A leucine near the end of a target helix sat in the middle of this site, with phenylalanines nearby and histidines and acidic residues around the rim. The target was a DUF1659 domain-containing protein from Lentilactobacillus, and the binder was a nanobody. Every structure here, and every gain, loss or neutral result, was computed rather than measured.

Target sequence: MSNRAWMKSNVTYTFVGEGHEKGVKHSFAHIAQNVSADQIVDFAGVLKELTGDRVIDATIATTDHVGVE

Starting nanobody: QVQLVESGGGLVQAGDSLRVSCAGSGFTFIPYIMGWFRQAPGKEREFVASIFEDGSTRYADSVRGRFTISRDNAESMMYLQMNSLKPEDTAVYYCAAIAEVYDPDGDPYLGLYWGQGTQVTVSS

Modelled complex:
């Protein structure tokens, strides 16, 4: 029995375009625990299409819960 | 289930204004991004405008300064105010949204959703 369990994962993409040439970040909560790099890249394509921006970077942050007893 | 329904299209004269609307339903949380696309006969669908949940916006160069995108998260609505319309703005206008939904097992999923389109015709 593990006292450490996945709680949530977020992905943050960096968008570049007119008015934000240095980049701005937007985060998407509640992504699947086992999201693959390929899925993250595929979704960046969707974001490029929907916004007209370049999408130049993605980072994943994962939060685990740890029982302390 | 998620649905997007456009309305407000019609026939107008060059130089007129028109506002199209997109009504959303079935979302668990407000969409991260909503946007407008358009497709003229014989052309590929092109990006028009988008708006993030924080209110930041993007516009295609062809509409910048004439069109304004907005959203009302409380009413689950997105709008496109189109001023100084030109015949080349004639197209079917589609709304789209990126939002998270939960499947029946409670797992979150990000999806891209499209409406059916509303026709905007600008006569000279």
């Amino acid at each position: 029995m593990s006292n450490r369990a996945w709680m949530k994962s977020n992905v943050t993409y960096t968008f570049v375009g007119e008015g934000h040439e240095k980049g701005v970040k937007h985060s998407f909560a509640h992504i699947a625990q086992n999201v693959s790099a390929d899925q993250i890249v595929d979704f960046a394509g969707v974001l490029k299409e929907l916004t007209g921006d370049r999408v130049i970077d993605a980072t994943i942050a994962t939060t685990d819960h740890v029982g302390v007893e | 289930q998620v649905q997007l329904v456009e309305s407000g299209g019609g026939l107008v004269q060059a130089g007129d204004s028109l506002r199209v609307s997109c009504a959303g339903s079935g979302f668990t949380f407000i969409p991260y991004i909503m946007g407008w696309f358009r497709q003229a006969p014989g052309k590929e669908r092109e990006f028009v405008a988008s708006i993030f949940e924080d209110g930041s916006t993007r516009y295609a160069d062809s509409v910048r300064g004439r069109f304004t995108i907005s959203r009302d998260n409380a009413e689950s609505m997105m709008y496109l105010q189109m001023n100084s319309l030109k015949p080349e703005d004639t197209a079917v206008y589609y709304c789209a949204a990126i939002a998270e939904v939960y499947d029946p097992d409670g797992d979150p999923y990000l999806g891209l959703y499209w409406g059916q389109g509303t026709q905007v015709t600008v006569s000279s």

Numbering runs sequentially along each chain, with no antibody scheme. In the starting model, the binder's CDR1 and CDR3 covered the target's Phe28, His30 and helix face, its framework Phe37 and Phe47 lay against the target's Leu50, and CDR2 reached the target's Phe15, His20, His26 and Asp53. Each mutant was built from the best design so far, the working design, and compared with it.

F52N with R58N was predicted to be strongly affinity-reducing. The binder's Phe52 had packed against the target's Phe15, His26 and Thr51, while Arg58 had hydrogen-bonded to the target's His20 and formed a salt bridge with its Asp53. The mutant could not be placed reliably. Short, neutral asparagines probably replaced neither ring nor charge, though the two effects could not be separated.

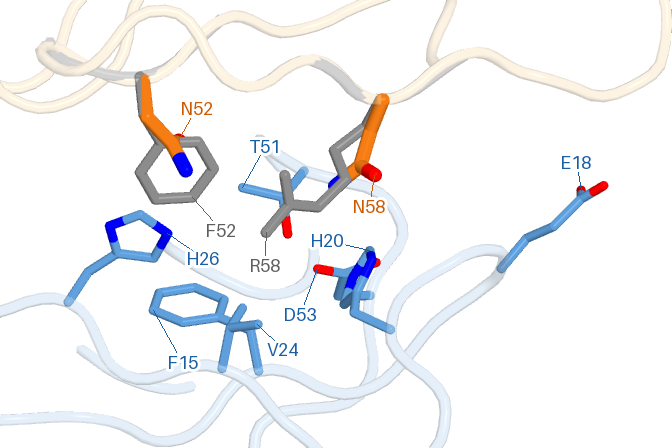
F52N and R58N laid onto the earlier pose near the target's Phe15, His20, His26 and Asp53, with old side chains gray, new ones orange and target residues blue. Here and below, any dashes link polar atoms that lie close in one sampled model; the discussion ignores those that don't recur across predictions.

Y32F with S50N made for a worse binder in the prediction. The binder's Tyr32 had rested on the target's Phe28 and hydrogen-bonded to its Ala29 backbone, and Ser50 had only grazed the target's Leu50 and Thr51. No dependable pose emerged. Losing the tyrosine hydroxyl or enlarging the serine could each have contributed.

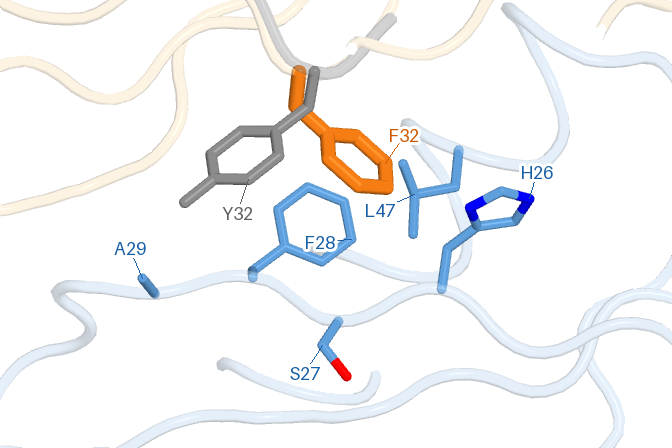
Y32F beside the target's Ser27, Phe28 and Ala29.

When R58H was applied, binding was expected to weaken. The mutant's placement was uncertain, but histidine is shorter than arginine and mostly uncharged, so it plausibly fell short of the contacts with the target's His20 and Asp53.

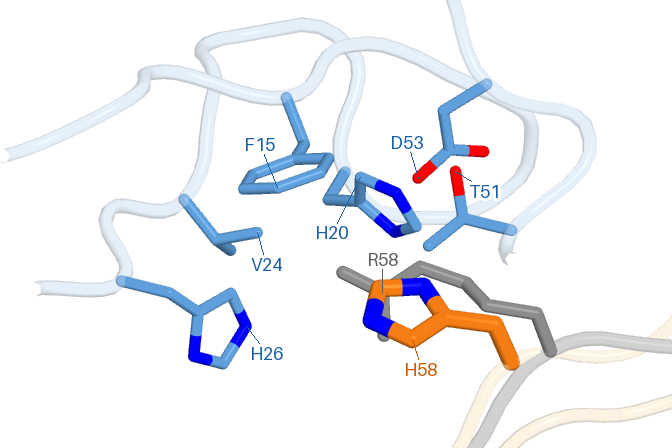
R58H near the target's His20, Thr51 and Asp53.

As a result of S50A, predicted affinity was lost, and no trustworthy pose remained. The binder serine's faint contact with the target's Leu50 and Thr51 did not explain this, but alanine differs only in lacking the hydroxyl, which suggested that group mattered.

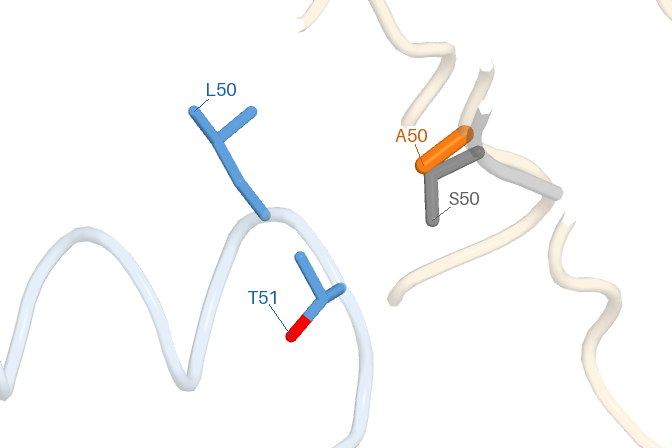
S50A beside the target's Leu50 and Thr51.

For S50G, the predicted outcome was a loss of affinity, again without a reliable pose. Glycine also lacks the hydroxyl, and it may have loosened the binder's backbone too.

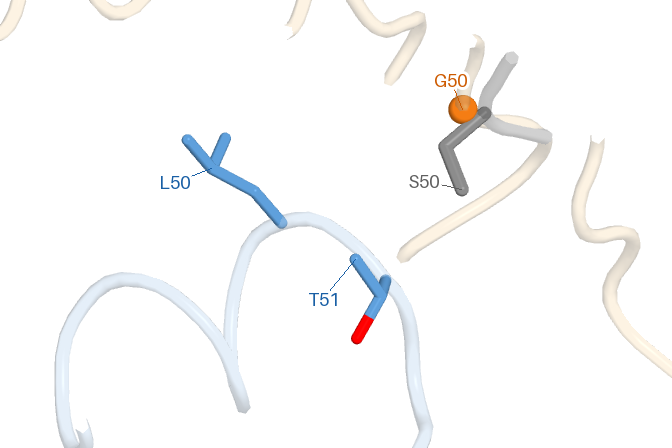
S50G next to the target's Leu50 and Thr51.

S50Y with A96T came out as strongly affinity-reducing in the calculation. Both original binder residues were small and just brushed the target's Leu50. Larger side chains may have crowded that spot, although the model was too uncertain to show it.

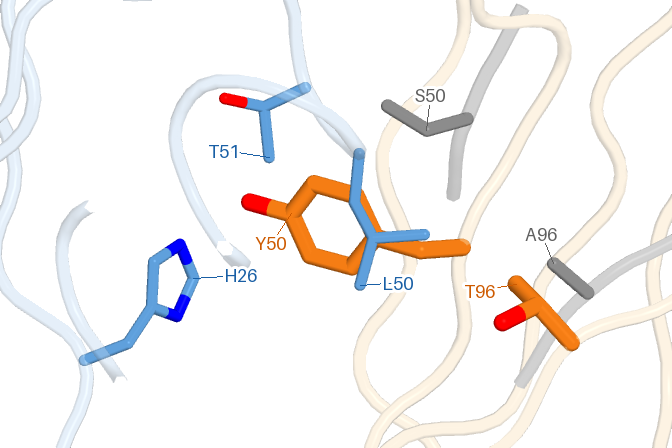
S50Y and A96T near the target's His26, Leu50 and Thr51.

Against the target, F29P with S50R made for a worse predicted binder, with no convincing pose. The binder's Phe29 had leaned on the target's His30. Proline removed that aromatic ring and may have bent CDR1, while arginine put a long, charged chain in place of a small one. Either could have hurt.

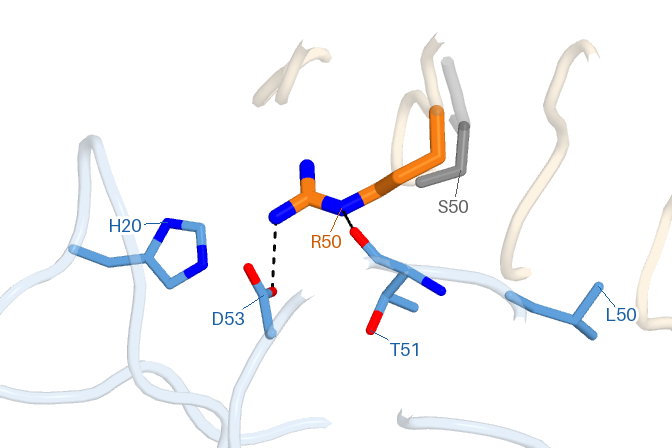
S50R near the target's His20, Leu50, Thr51 and Asp53.

With Y109F, binding was expected to persist about unchanged. The binder's Tyr109 had hardly reached the target's His30 and the phenylalanine made no consistent contact, so there was apparently little to lose. The starting nanobody remained the working design.

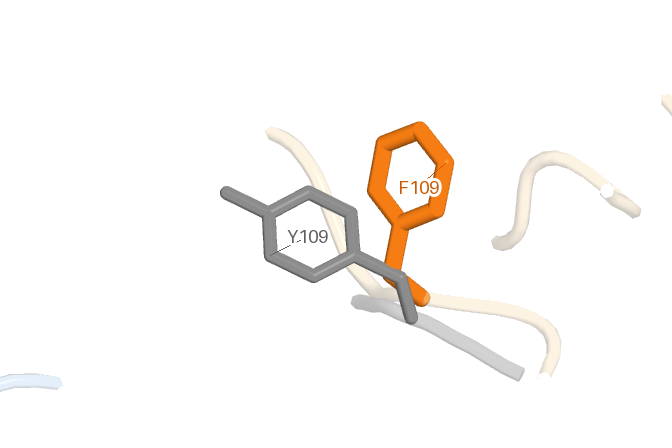
Y109F, with no target residue close enough to draw.

S56D brought a large gain in predicted affinity. The binder's Ser56 had only skimmed the target's His26, whereas aspartate packed against it and formed a hydrogen bond. A carboxylate is a good partner for a histidine NH, which probably outweighed the packing lost elsewhere, between the binder's Ile33 and the target's Leu50 and Thr51, and between the binder's Arg64 and the target's Glu18. This became the working design.

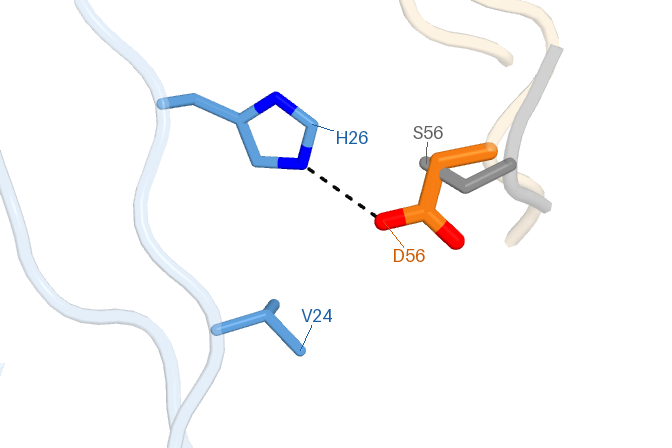
S56D beside the target's Val24 and His26.

For S50Y with P108L, the prediction was a large loss of affinity. In the working design, the binder's Ser50 now hydrogen-bonded to the backbone of the target's Leu50. Tyrosine gave that up to reach the target's Thr51 and Asp53, while Leu108 touched the target's His30 as proline had. Despite some new packing elsewhere, the binder's Phe37 and Phe47 lost contacts around the target's helix end. Tyrosine may have wedged the surfaces apart, though it was not tested alone.

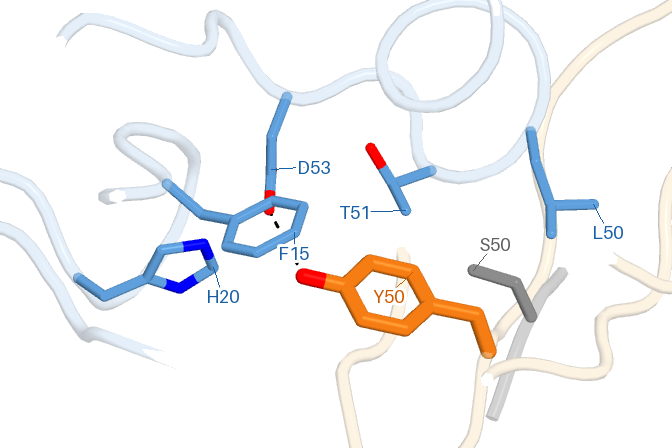
S50Y among the target's Leu50, Thr51 and Asp53.

I33L was modelled as affinity-enhancing. The binder's Ile33 had been resting on the target's Phe28. Leucine packed on the target's Leu50 instead, and the binder's Ile98 picked up Phe28. Moving the branch one carbon outward seemingly fitted this greasy patch better, and the edit joined S56D in the working design.

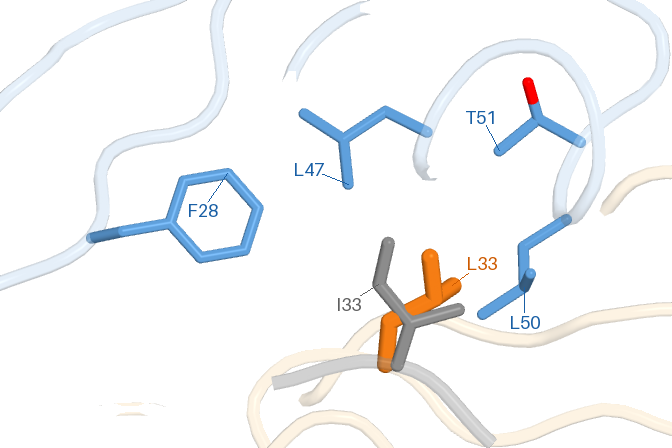
I33L among the target's Phe28, Leu47, Leu50 and Thr51.

Y32K with L110W made for a better binder by prediction. Like the tyrosine, the binder's Lys32 lay against the target's Phe28, but it hydrogen-bonded to the backbone of Ser27 instead of Ala29. The binder's Trp110 kept leucine's contact with the target's Phe28, dropped Phe43 and took over the Ala29 backbone bond, presumably through its indole NH. The pair seemed to serve the exposed strand well, although the binder's Phe29 and Ile98 each lost some packing. Both edits were carried forward, and neither could be credited alone.

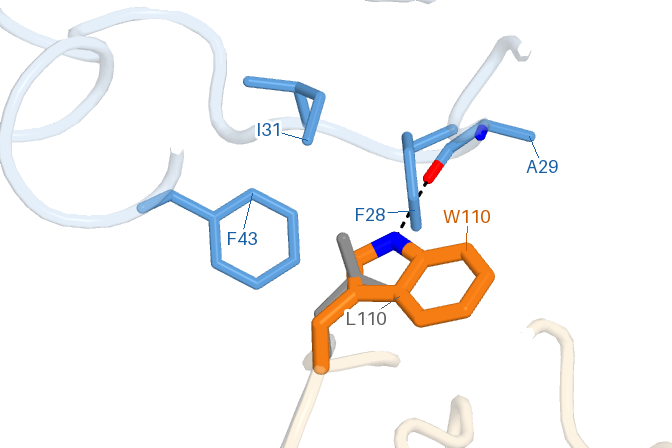
L110W near the target's Phe28, Ala29 and Phe43.

When L112N was applied, binding was expected to stay about the same. The binder's Leu112 had packed on the target's Leu50, while asparagine only grazed Val46 and Leu50. New contacts from the binder's Leu33 to the target's Thr51, and from Trp110 to the target's Phe43, may have compensated. The edit was not kept.

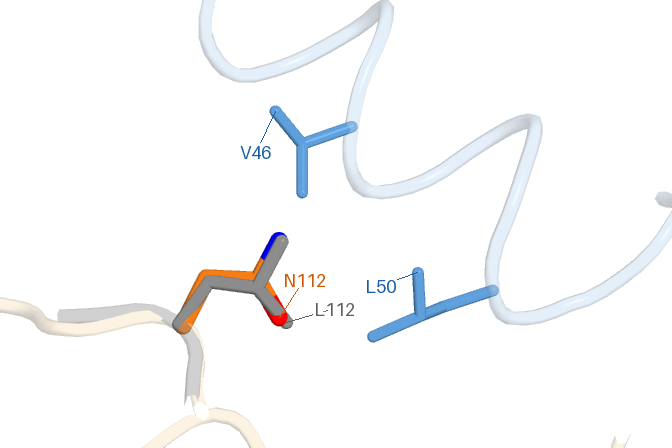
L112N beside the target's Val46 and Leu50.

As a result of R58Y with E100N, predicted affinity was neither clearly gained nor lost. The binder's Tyr58 still covered the target's His20, Thr51 and Asp53, but traded the salt bridge and the His20 hydrogen bond for a bond to His26. The binder's Asp56 picked up the target's His20, and Asn100 touched the target's His30 without glutamate's hydrogen bond. Tyrosine may have had the reach that histidine and asparagine lacked, though Asp56 was now present to help. Neither edit was kept.

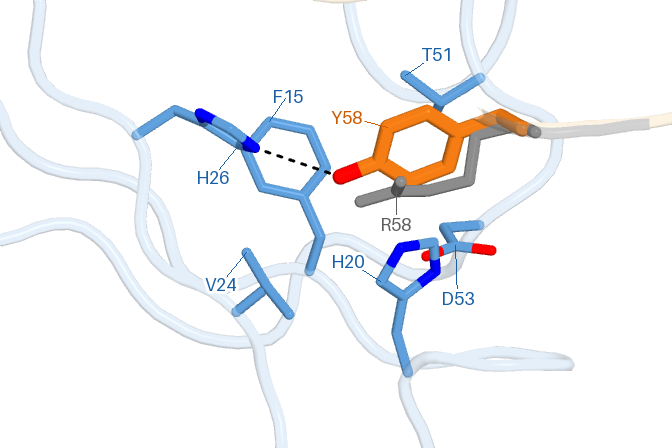
R58Y among the target's His20, His26, Thr51 and Asp53.

For F52S with D56S, the computed outcome was a large loss of affinity. Neither serine held a steady contact, so the binder lost its packing on the target's Phe15, His26 and Thr51 along with its hydrogen bond to His26. The pose shifted, pulling the binder's Lys32 off the target's strand and Phe47 off the target's Leu50.

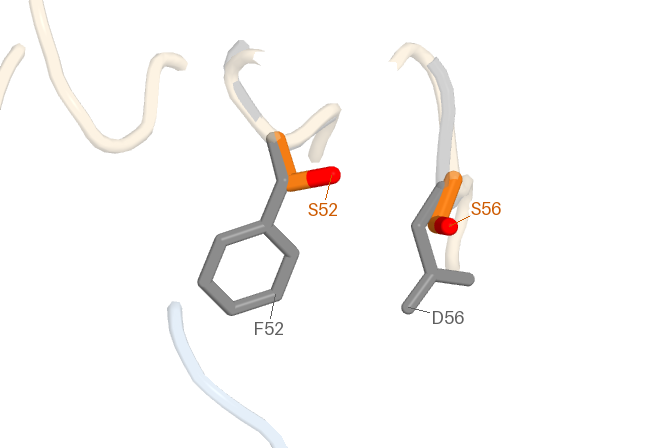
F52S and D56S with the old binder laid onto the new pose, and no target residue close enough to draw.

L33K was predicted to be strongly affinity-reducing. The binder's lysine left the target's Leu50 for Thr51, and the pose moved, again costing the strand contacts of the binder's Lys32. A charge was probably unwelcome in a patch that had accepted isoleucine and leucine.

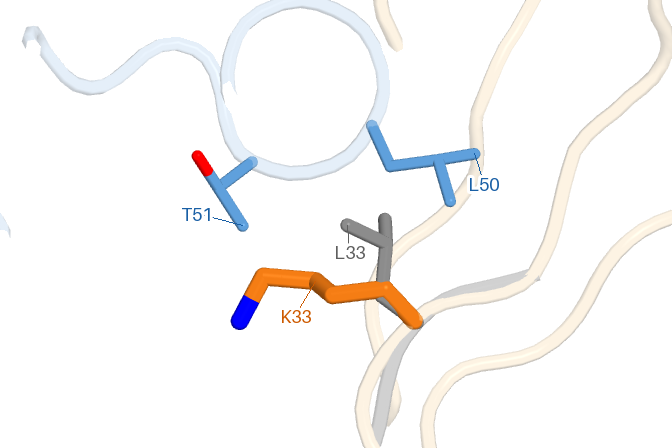
L33K near the target's Leu50 and Thr51, with the old binder laid onto the new pose.

F52S alone made for a far worse binder in the model. The serine made no lasting contact and the pose slid much as it had with D56S included. Removing the ring was therefore enough to cause a large predicted loss, even with the binder's Asp56 in place.

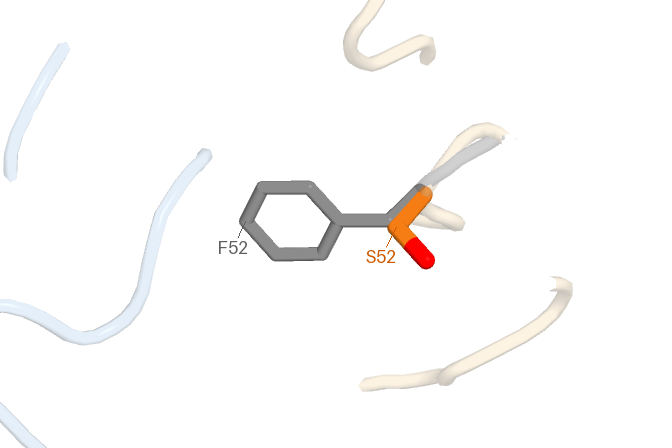
F52S with the old binder laid onto the new pose, and no target residue close enough to draw.

With F52L and E100S together, binding was expected to weaken sharply, and no reliable pose was found. Leucine is hydrophobic but perhaps could not match the flat ring against the target's Phe15 and His26. Serine was also probably too short for glutamate's bond to the target's His30, so the cause stayed ambiguous.

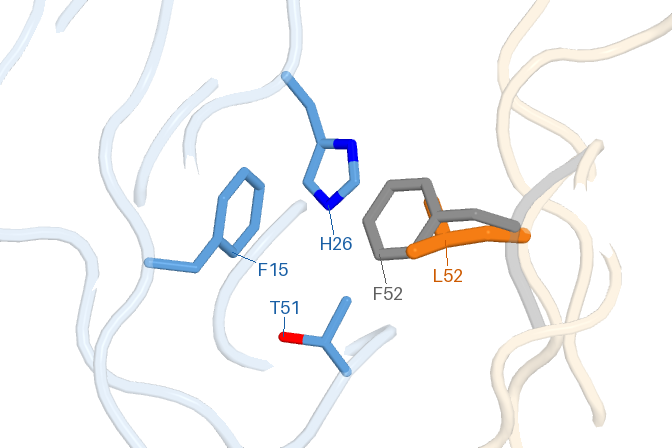
F52L near the target's Phe15, His26 and Thr51.

The best design overall carried Y32K, I33L, S56D and L110W. It was predicted to bind far better than the start, with a confidently modelled interface.

Final sequence: QVQLVESGGGLVQAGDSLRVSCAGSGFTFIPKLMGWFRQAPGKEREFVASIFEDGDTRYADSVRGRFTISRDNAESMMYLQMNSLKPEDTAVYYCAAIAEVYDPDGDPYWGLYWGQGTQVTVSS

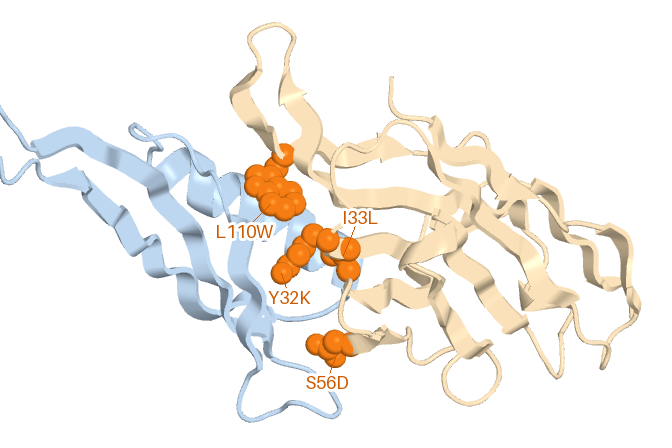
The final complex, with the target pale blue, the binder pale orange and the side chains that differ from the start shown as orange spheres.

The predictions favored a hydrophobic center with well-placed polar partners around it. The target's Leu50 was covered by the binder's Leu33, Phe37, Phe47 and Ile98, with the binder's small Ser50 bonding to its backbone. The target's Phe15 and His26 suited a phenylalanine at binder position 52 and an aspartate at 56. Its His20 and Asp53 suited a long side chain at binder position 58, either arginine or, in one paired mutant, tyrosine. Along the target's Ser27 to Ala29, the binder's Lys32 and Trp110 together supplied packing and backbone hydrogen bonds. Binder positions 109 and 112 tolerated the edits tried. The models argued against shrinking the binder's Phe52, shortening its Arg58, putting a charge at its position 33, or replacing its Ser50 with anything tested, smaller or larger.